Student: The target is uS11, a protein of the bacterial small ribosomal subunit. Where does this 93-residue minibinder sit on it?

Target: MAKKGVQQKSKKKKAAPEKAVVHIHSTFNNTIITLTDTEGRPIIWSSSGSVGFKGTKKGTPYAAQLASDRLAKEALSLGVKRVDVYVKGPGSGRESAIRALQAAGLNVETIKDVTPIPHNGCRPKKKRF

Starting binder: SEAERQLALYSAKELRQMLLDEVGAFGMVLIIEGVEGAREKAARMKRAIREGDPDKLIAAMRELKEEMKDREGIVQTIDDIIETARAFKRAQQ

Computed backbone of the complex, before any changes:
């Protein structure tokens, strides 16, 4: 009669919830991406700097895409399946970062752009100067 | 630098909000990285920004930069925040 061995060792990687929140902060020279639980507890992070970009290249859509892809793959490995996304800031990599989350296989349930709208006076059409 | 030129286009109020957002993200990074007193450090940085005191923020960031000098991604974020804080100081003038 065969006896079933059921011993499982605990794993070394962090545990993360199935539903989490991704926070994308985009600046002119960096994109910082963090994963939190639904209560706001931080779990993992990535940035365009942390994936090896420097200087003005950190603010590019490509750098944001790579930072986001790395975070998404790590989140999936921790058990995350579904995320809400909050996006802030003036940087150009926001769309690329969101697309990379989806492409890696996270189920993006909501996307909320919480960037405060700059208020530069009464004539916003003067952009040449 | 290019970042300095872009930041000069923003008002003091806009730069203060950008600093609050950047320090918020940075506080999460400190917590994930296990920095001693990360939440308290982030709270003091946010308070300096809310008080309109970029010099206090810059001093705090410089102290942390020395503590974190082996962590390139964190150091780069500190430098970005200092640059924004200097733009905030100039915009208050």
């Amino acid at each position: 009669m065969a006896k079933k061995g059921v011993q499982q060792k605990s794993k070394k990687k962090k545990a993360a919830p199935e539903k989490a929140v991704v926070h994308i902060h985009s600046t002119f020279n960096n994109t910082i991406i963090t994963l939190t639980d639904t209560e706001g507890r931080p779990i993992i992070w990535s940035s365009s700097g942390s994936v090896g970009f420097k200087g003005t290249k950190k603010g590019t859509p490509y750098a944001a895409q790579l930072a986001s892809d790395r975070l998404a793959k790590e989140a999936l490995s921790l058990g995350v399946k579904r995320v809400d996304v909050y996006v802030k800031g003036p940087g150009s990599g926001r769309e690329s970062a969101i697309r990379a989350l989806q492409a890696a296989g996270l189920n993006v349930e909501t996307i909320k752009d919480v960037t405060p709208i700059p208020h530069n006076g009464c004539r916003p059409k003067k952009k040449r100067f | 630098s290019e970042a300095e030129r872009q930041l000069a286009l923003y008002s003091a109020k806009e730069l203060r909000q950008m600093l609050l957002d950047e320090v918020g993200a940075f506080g999460m990074v400190l917590i994930i990285e296990g920095v001693e007193g990360a939440r308290e450090k982030a709270a003091r940085m946010k308070r300096a920004i809310r008080e309109g005191d970029p010099d206090k923020l810059i001093a705090a960031m410089r102290e942390l930069k020395e503590e974190m000098k082996d962590r390139e991604g964190i150091v780069q974020t500190i430098d970005d925040i200092i640059e924004t804080a200097r733009a905030f100081k100039r915009a208050q003038q």

Tutor: The binder's second helix lies across target strands bearing H25, I32, T34 and W45. Its first helix meets the target's loop residue F28, and its fifth reaches the target's K54 and K58. These structures and all effects on binding are predictions, presumably reasonable ones, but not measurements. Each variant is compared with the template, meaning the best design so far.

Student: Would the E22H variant outcompete the starting template for the target?

Tutor: Plausibly not; they look evenly matched. The binder's glutamate rests against target T27, whereas histidine rests against target H25, and binder D21 gains a contact with target P116. The rearrangement brings no clear benefit, so E22 stays.

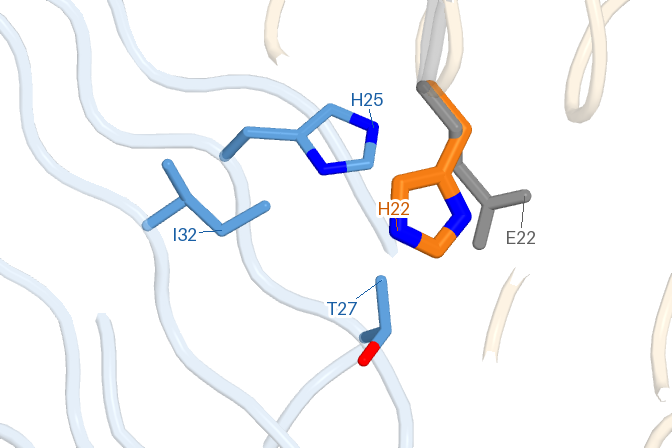
E22H beside target H25, T27 and I32, with the old side chain gray, the new one orange and target residues blue. Dashes in these pictures mark polar contacts in a single prediction; some don't hold up in repeat predictions, and the text doesn't count them.

Student: Does the V29D variant bind less well than the template?

Tutor: Yes, it is predicted to bind far less well. Binder V29, in the second helix, lies against target W45, and with aspartate no reliable bound arrangement emerges. Burying a charge against that aromatic ring is probably costly, since the carboxylate must shed water.

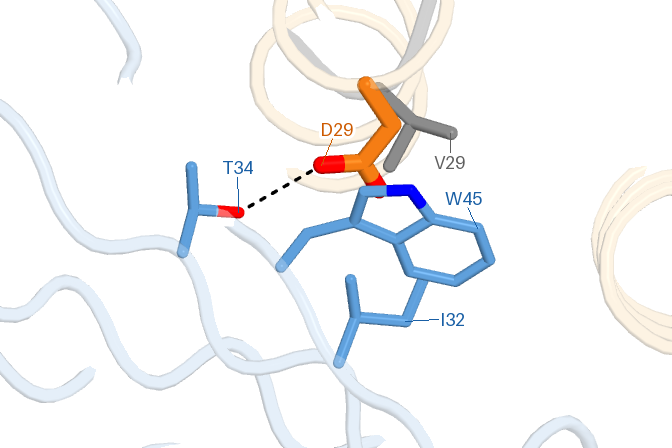
V29D with target I32, T34 and W45.

Student: After E22Y+V29D, how well does this binder bind?

Tutor: Far less well than before, the prediction suggests. The original residues touch target T27 and W45, but the variant cannot be placed with confidence. V29D does that alone, so we learn little about the tyrosine except that it offers no rescue.

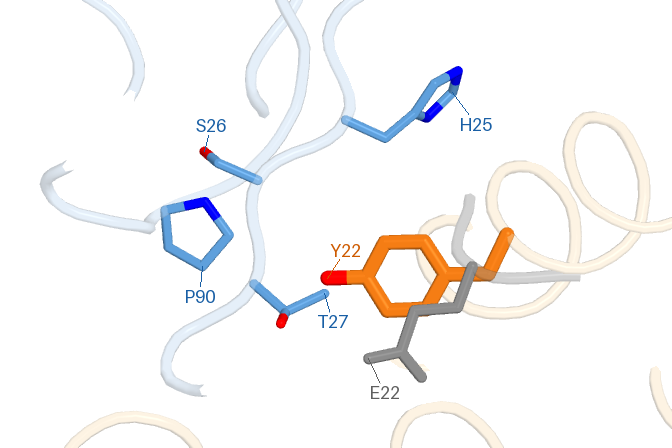
E22Y with target H25, T27 and P90.

Student: Does E33Q+D80T hold on to the target more tightly?

Tutor: Seemingly not; its modelled grip stays similar. Binder Q33 still leans on target W45 but loses the glutamate's hydrogen bond. In the fifth helix, T80 trades a salt bridge to target K58 for a hydrogen bond and touches target N29 and N30, while binder Q76 gains contacts with target G49 and K58. Gains and losses may cancel, and neither mutation is kept.

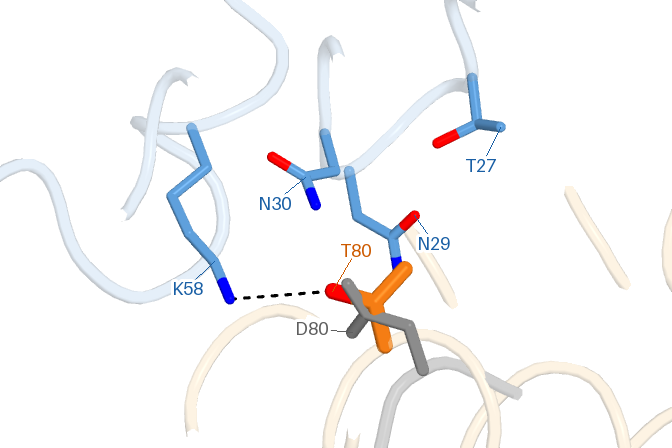
D80T with target N29, N30 and K58.

Student: Comment on whether V29W+E33L favours or disfavours binding.

Tutor: It strongly disfavours predicted binding. Both original residues contact target W45, and the variant has no dependable placement. Tryptophan may be too bulky for the valine's space, and leucine cannot make the glutamate's hydrogen bond, but their effects cannot be separated.

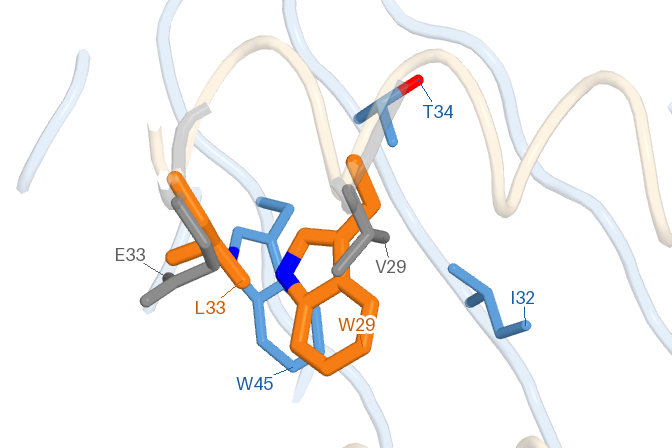
V29W+E33L laid onto the earlier design's pose, with target I32, T34 and W45.

Student: Say whether M28R raises binding.

Tutor: It does, in the prediction. This second-helix methionine lies against target T34, T36 and P42. Arginine keeps T34 and P42, exchanges T36 for target H23, and adds a hydrogen bond to T34. A long chain with a polar tip seems to suit this partly polar surface. M28R joins the template.

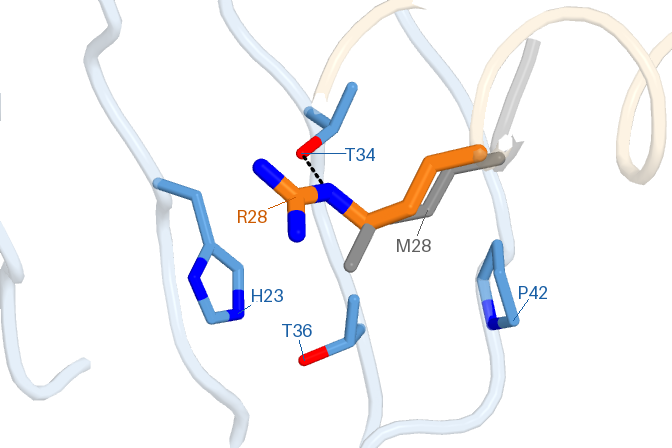
M28R with target H23, T34, T36 and P42.

Student: Would the A25T variant outcompete that template?

Tutor: Yes, by prediction it plausibly would. In the template, binder A25 touches only target H25. Threonine hydrogen-bonds to that histidine and also reaches target I32, although binder E33 no longer leans on target W45. With both a hydroxyl and a methyl group, threonine probably serves the polar and the nonpolar neighbour at once. A25T is carried forward.

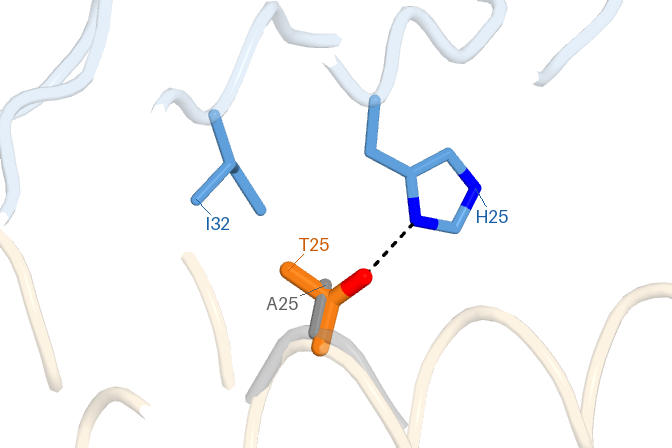
A25T with target H25 and I32.

Student: Does the K56R variant bind less well than the template?

Tutor: No, it is expected to bind about as well. Neither side chain at this fourth-helix position keeps a lasting contact with the target, and the charge is unchanged. K56 stays.

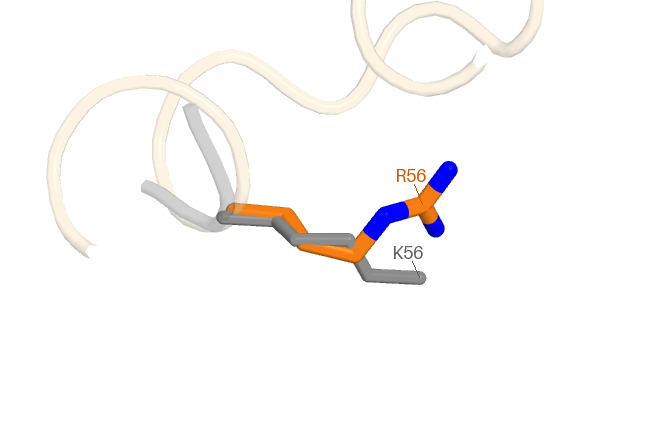
K56R, with no target residue near enough to draw.

Student: After L9K, how well does the binder bind?

Tutor: Probably about as well as before, going by the prediction. Neither leucine nor lysine here in the first helix engages the target steadily, which may explain why adding a charge matters so little. The template is unchanged.

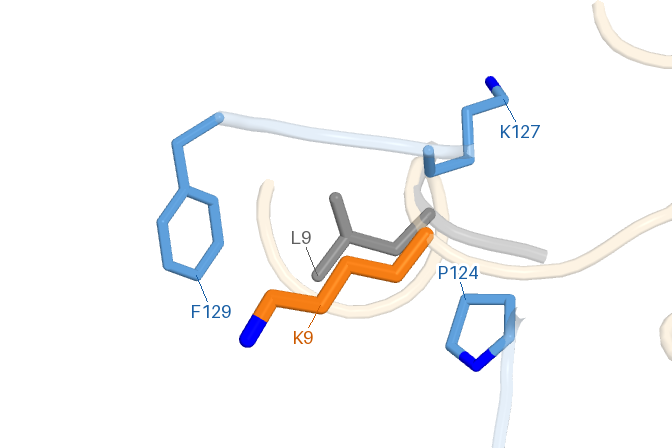
L9K with target P124, K127 and F129.

Student: Does D21V hold on to the target more tightly?

Tutor: Seemingly not; its computed grip loosens. Binder D21, in the second helix, touches target K88 and P116 and forms a salt bridge with the lysine. Valine touches both, plus target H25, and binder E33 settles back against target W45, but the salt bridge is gone. Binder R28 also now lies close to the like-charged target K88. The aspartate probably helps balance those positive charges, and it stays.

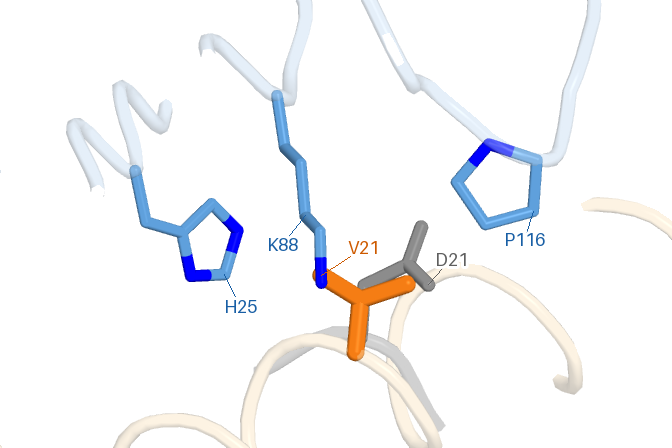
D21V with target H25, K88 and P116.

Student: Does L7M favour or disfavour binding?

Tutor: It is predicted to do neither. Leucine and methionine at this first-helix position both lie against target F28, whose ring seems content with either hydrophobic partner. The template keeps L7.

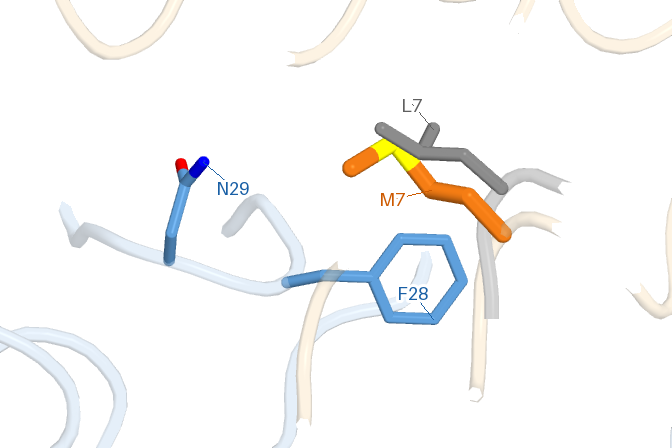
L7M with target F28 and N29.

Student: Say whether T77I+E83M raises binding.

Tutor: It does, as modelled. In the fifth helix, T77 only grazes target N30, I32 and W45, whereas isoleucine nestles against the last two. M83 gives up the glutamate's hydrogen bond to target N29 and merely brushes it, while binder D80 gains a hydrogen bond there. Better coverage of the hydrophobic patch is a reasonable explanation, but neither mutation can be credited alone. Both enter the template.

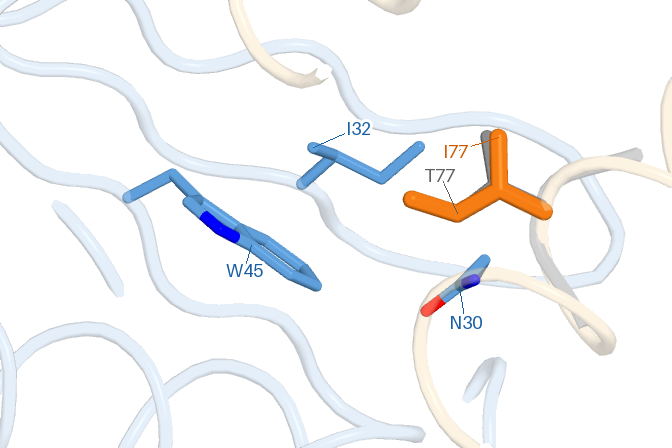
T77I with target N30, I32 and W45.

Student: Would L9K, made on this template, outcompete it?

Tutor: Plausibly not; the predictions look evenly matched. Binder L9 now rests on target K126, while lysine only skims target K125, and binder D80 stops leaning on target N29. Those contacts appear to count for little, and L9 remains.

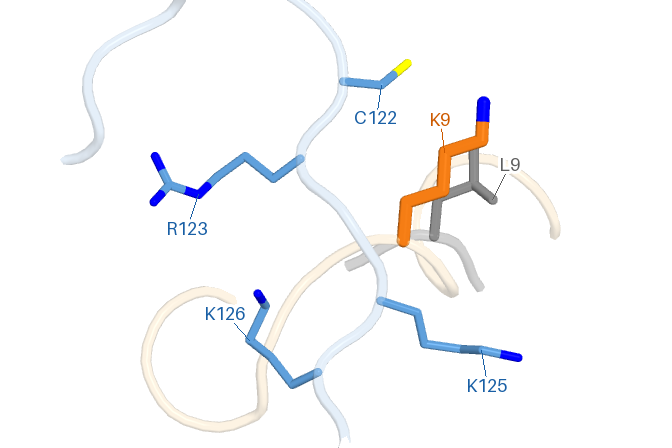
L9K with target R123, K125 and K126.

Student: Does L9K+Q76N bind less well than the template?

Tutor: No, its predicted binding is about as good. Binder position 9 again loses target K126. In the fifth helix, Q76 touches target G49 and K58; the shorter asparagine lets go of G49 but hydrogen-bonds to K58. Binder E33 regains packing with target W45 as binder D80 loses it with target N29. The trades seem even, and neither mutation is adopted.

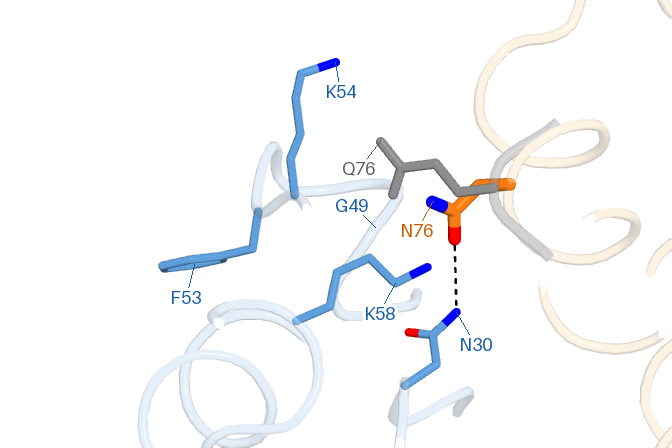
Q76N with target G49, K54 and K58.

Student: How well does the binder bind after E22Q?

Tutor: Probably about as well as before, as computed. Glutamine lies against target H25 and T27 just as glutamate does, though binder D80 eases off target N29. Together with E22H, this suggests that the position needs no negative charge. E22 is retained.

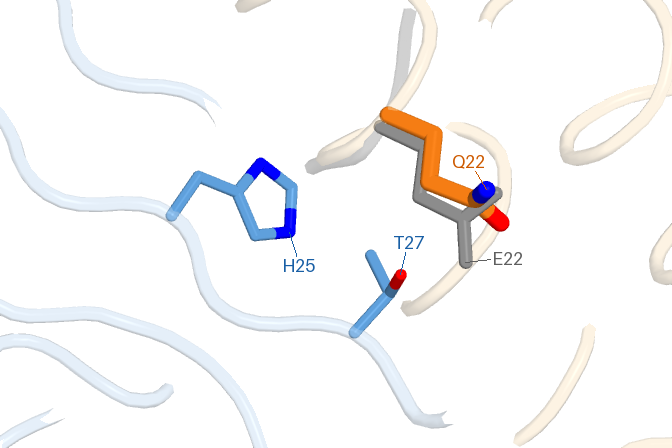
E22Q with target H25 and T27.

Student: Does E14D+R39E hold on more tightly?

Tutor: Seemingly not; the predicted grip stays similar. Binder E14, in the second helix, has no stable target contact, and aspartate only brushes target I117 and H119. Position 39, in the third helix, has none with either charge. Both look peripheral, and the template stands.

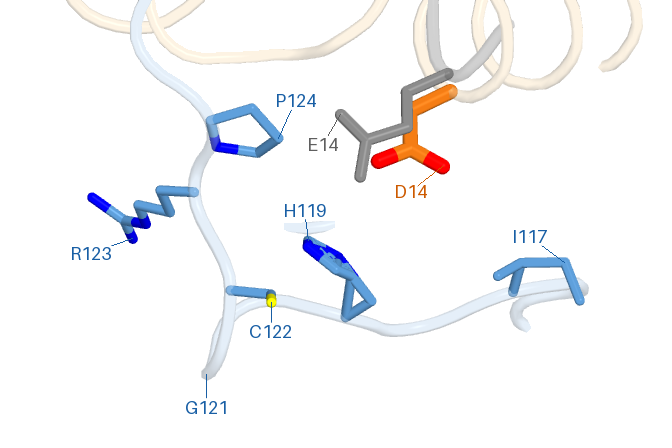
E14D with target I117, H119 and R123.

Student: Comment on whether M83T favours or disfavours binding.

Tutor: It does neither in the prediction. Both side chains just graze target N29, and binder D80 loses its hydrogen bond to that residue without evident cost. This hints that I77 matters more than M83 in the earlier pair, although removing E83 could also have helped. M83 stays.

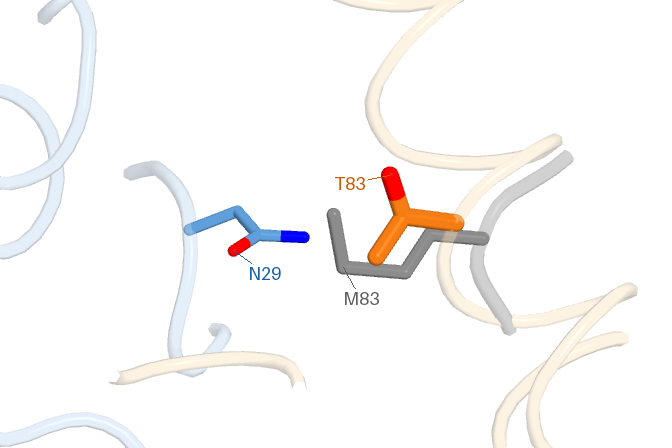
M83T with target N29.

Student: Say whether T25A+R28G raises binding.

Tutor: It doesn't; it lowers predicted binding. Alanine still touches target H25 but loses the hydrogen bond to it and the contact with target I32. Glycine forfeits the arginine's packing and hydrogen bonds with target H23 and T34, and scarcely reaches target P42. Binder D80 also slips off target N29. Glycine may destabilise the helix as well, but each mutation's share is unknown. The template keeps T25 and R28.

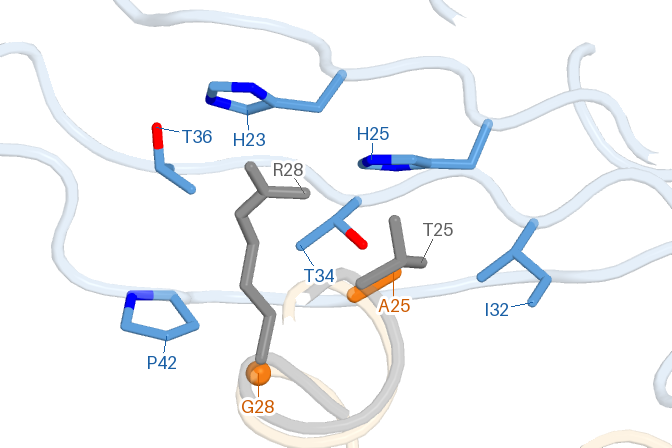
T25A+R28G with target H23, H25, I32, T34 and P42.

Student: Would L9K+R28K outcompete the template?

Tutor: Plausibly not; as modelled, they look evenly matched. Binder K9 loses the leucine's contact with target K126. Binder K28 lies along target H23, T34, T36 and P42 without the arginine's hydrogen bonds, so length and positive charge may matter more than those bonds. Neither mutation is taken up.

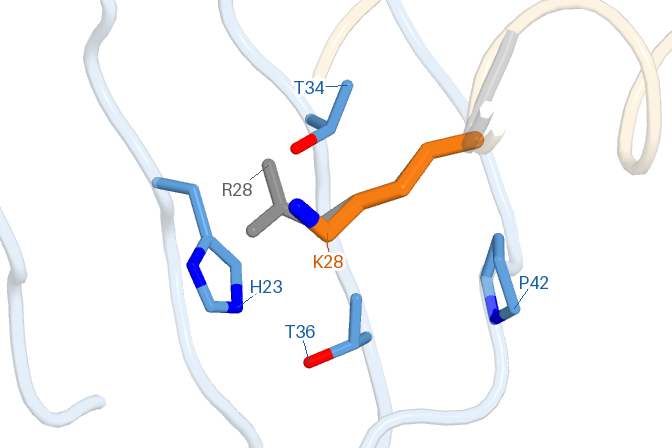
R28K with target H23, T34, T36 and P42.

Student: Which design ranks best overall?

Tutor: The one carrying A25T+M28R+T77I+E83M. It is predicted to bind far better than the start, and its interface is modelled with confidence.

Its sequence is: SEAERQLALYSAKELRQMLLDEVGTFGRVLIIEGVEGAREKAARMKRAIREGDPDKLIAAMRELKEEMKDREGIVQIIDDIIMTARAFKRAQQ

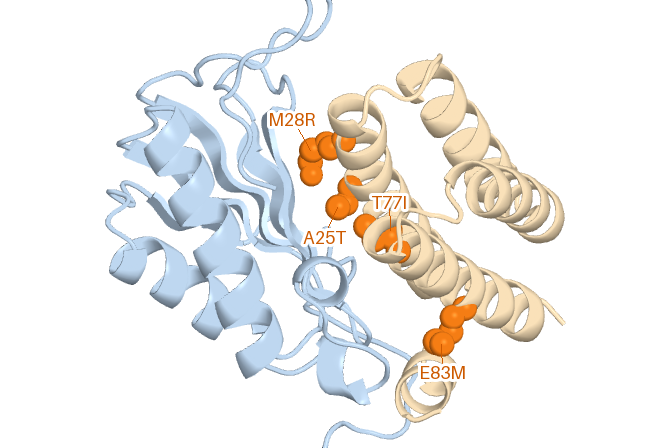
The whole final complex, with the target pale blue, the binder pale orange and the side chains that differ from the start as orange spheres.

Student: So what does this target want from a binder?

Tutor: The predictions favour a hydrophobic centre with well-matched polar residues around it. Binder V29, I32, I74 and I77 gather around target W45, with a compact nonpolar side chain at 29 and, apparently, a hydrophobic one at 77. Along the binder's second helix, they favour an acid at 21 to pair with target K88, threonine at 25 to meet target H25 and I32, and a long, positively charged residue at 28 lying over target H23, T34 and P42.

There is more freedom at binder positions 7, 22, 76, 80 and 83, where the substitutions tried can leave predicted binding level, and little seems to be gained at 9, 14, 39 or 56. The predictions argue against aspartate at 29, against tryptophan there combined with leucine at 33, against trading the salt bridge at 21 for nonpolar contact, and against trimming back the side chains at 25 and 28 together.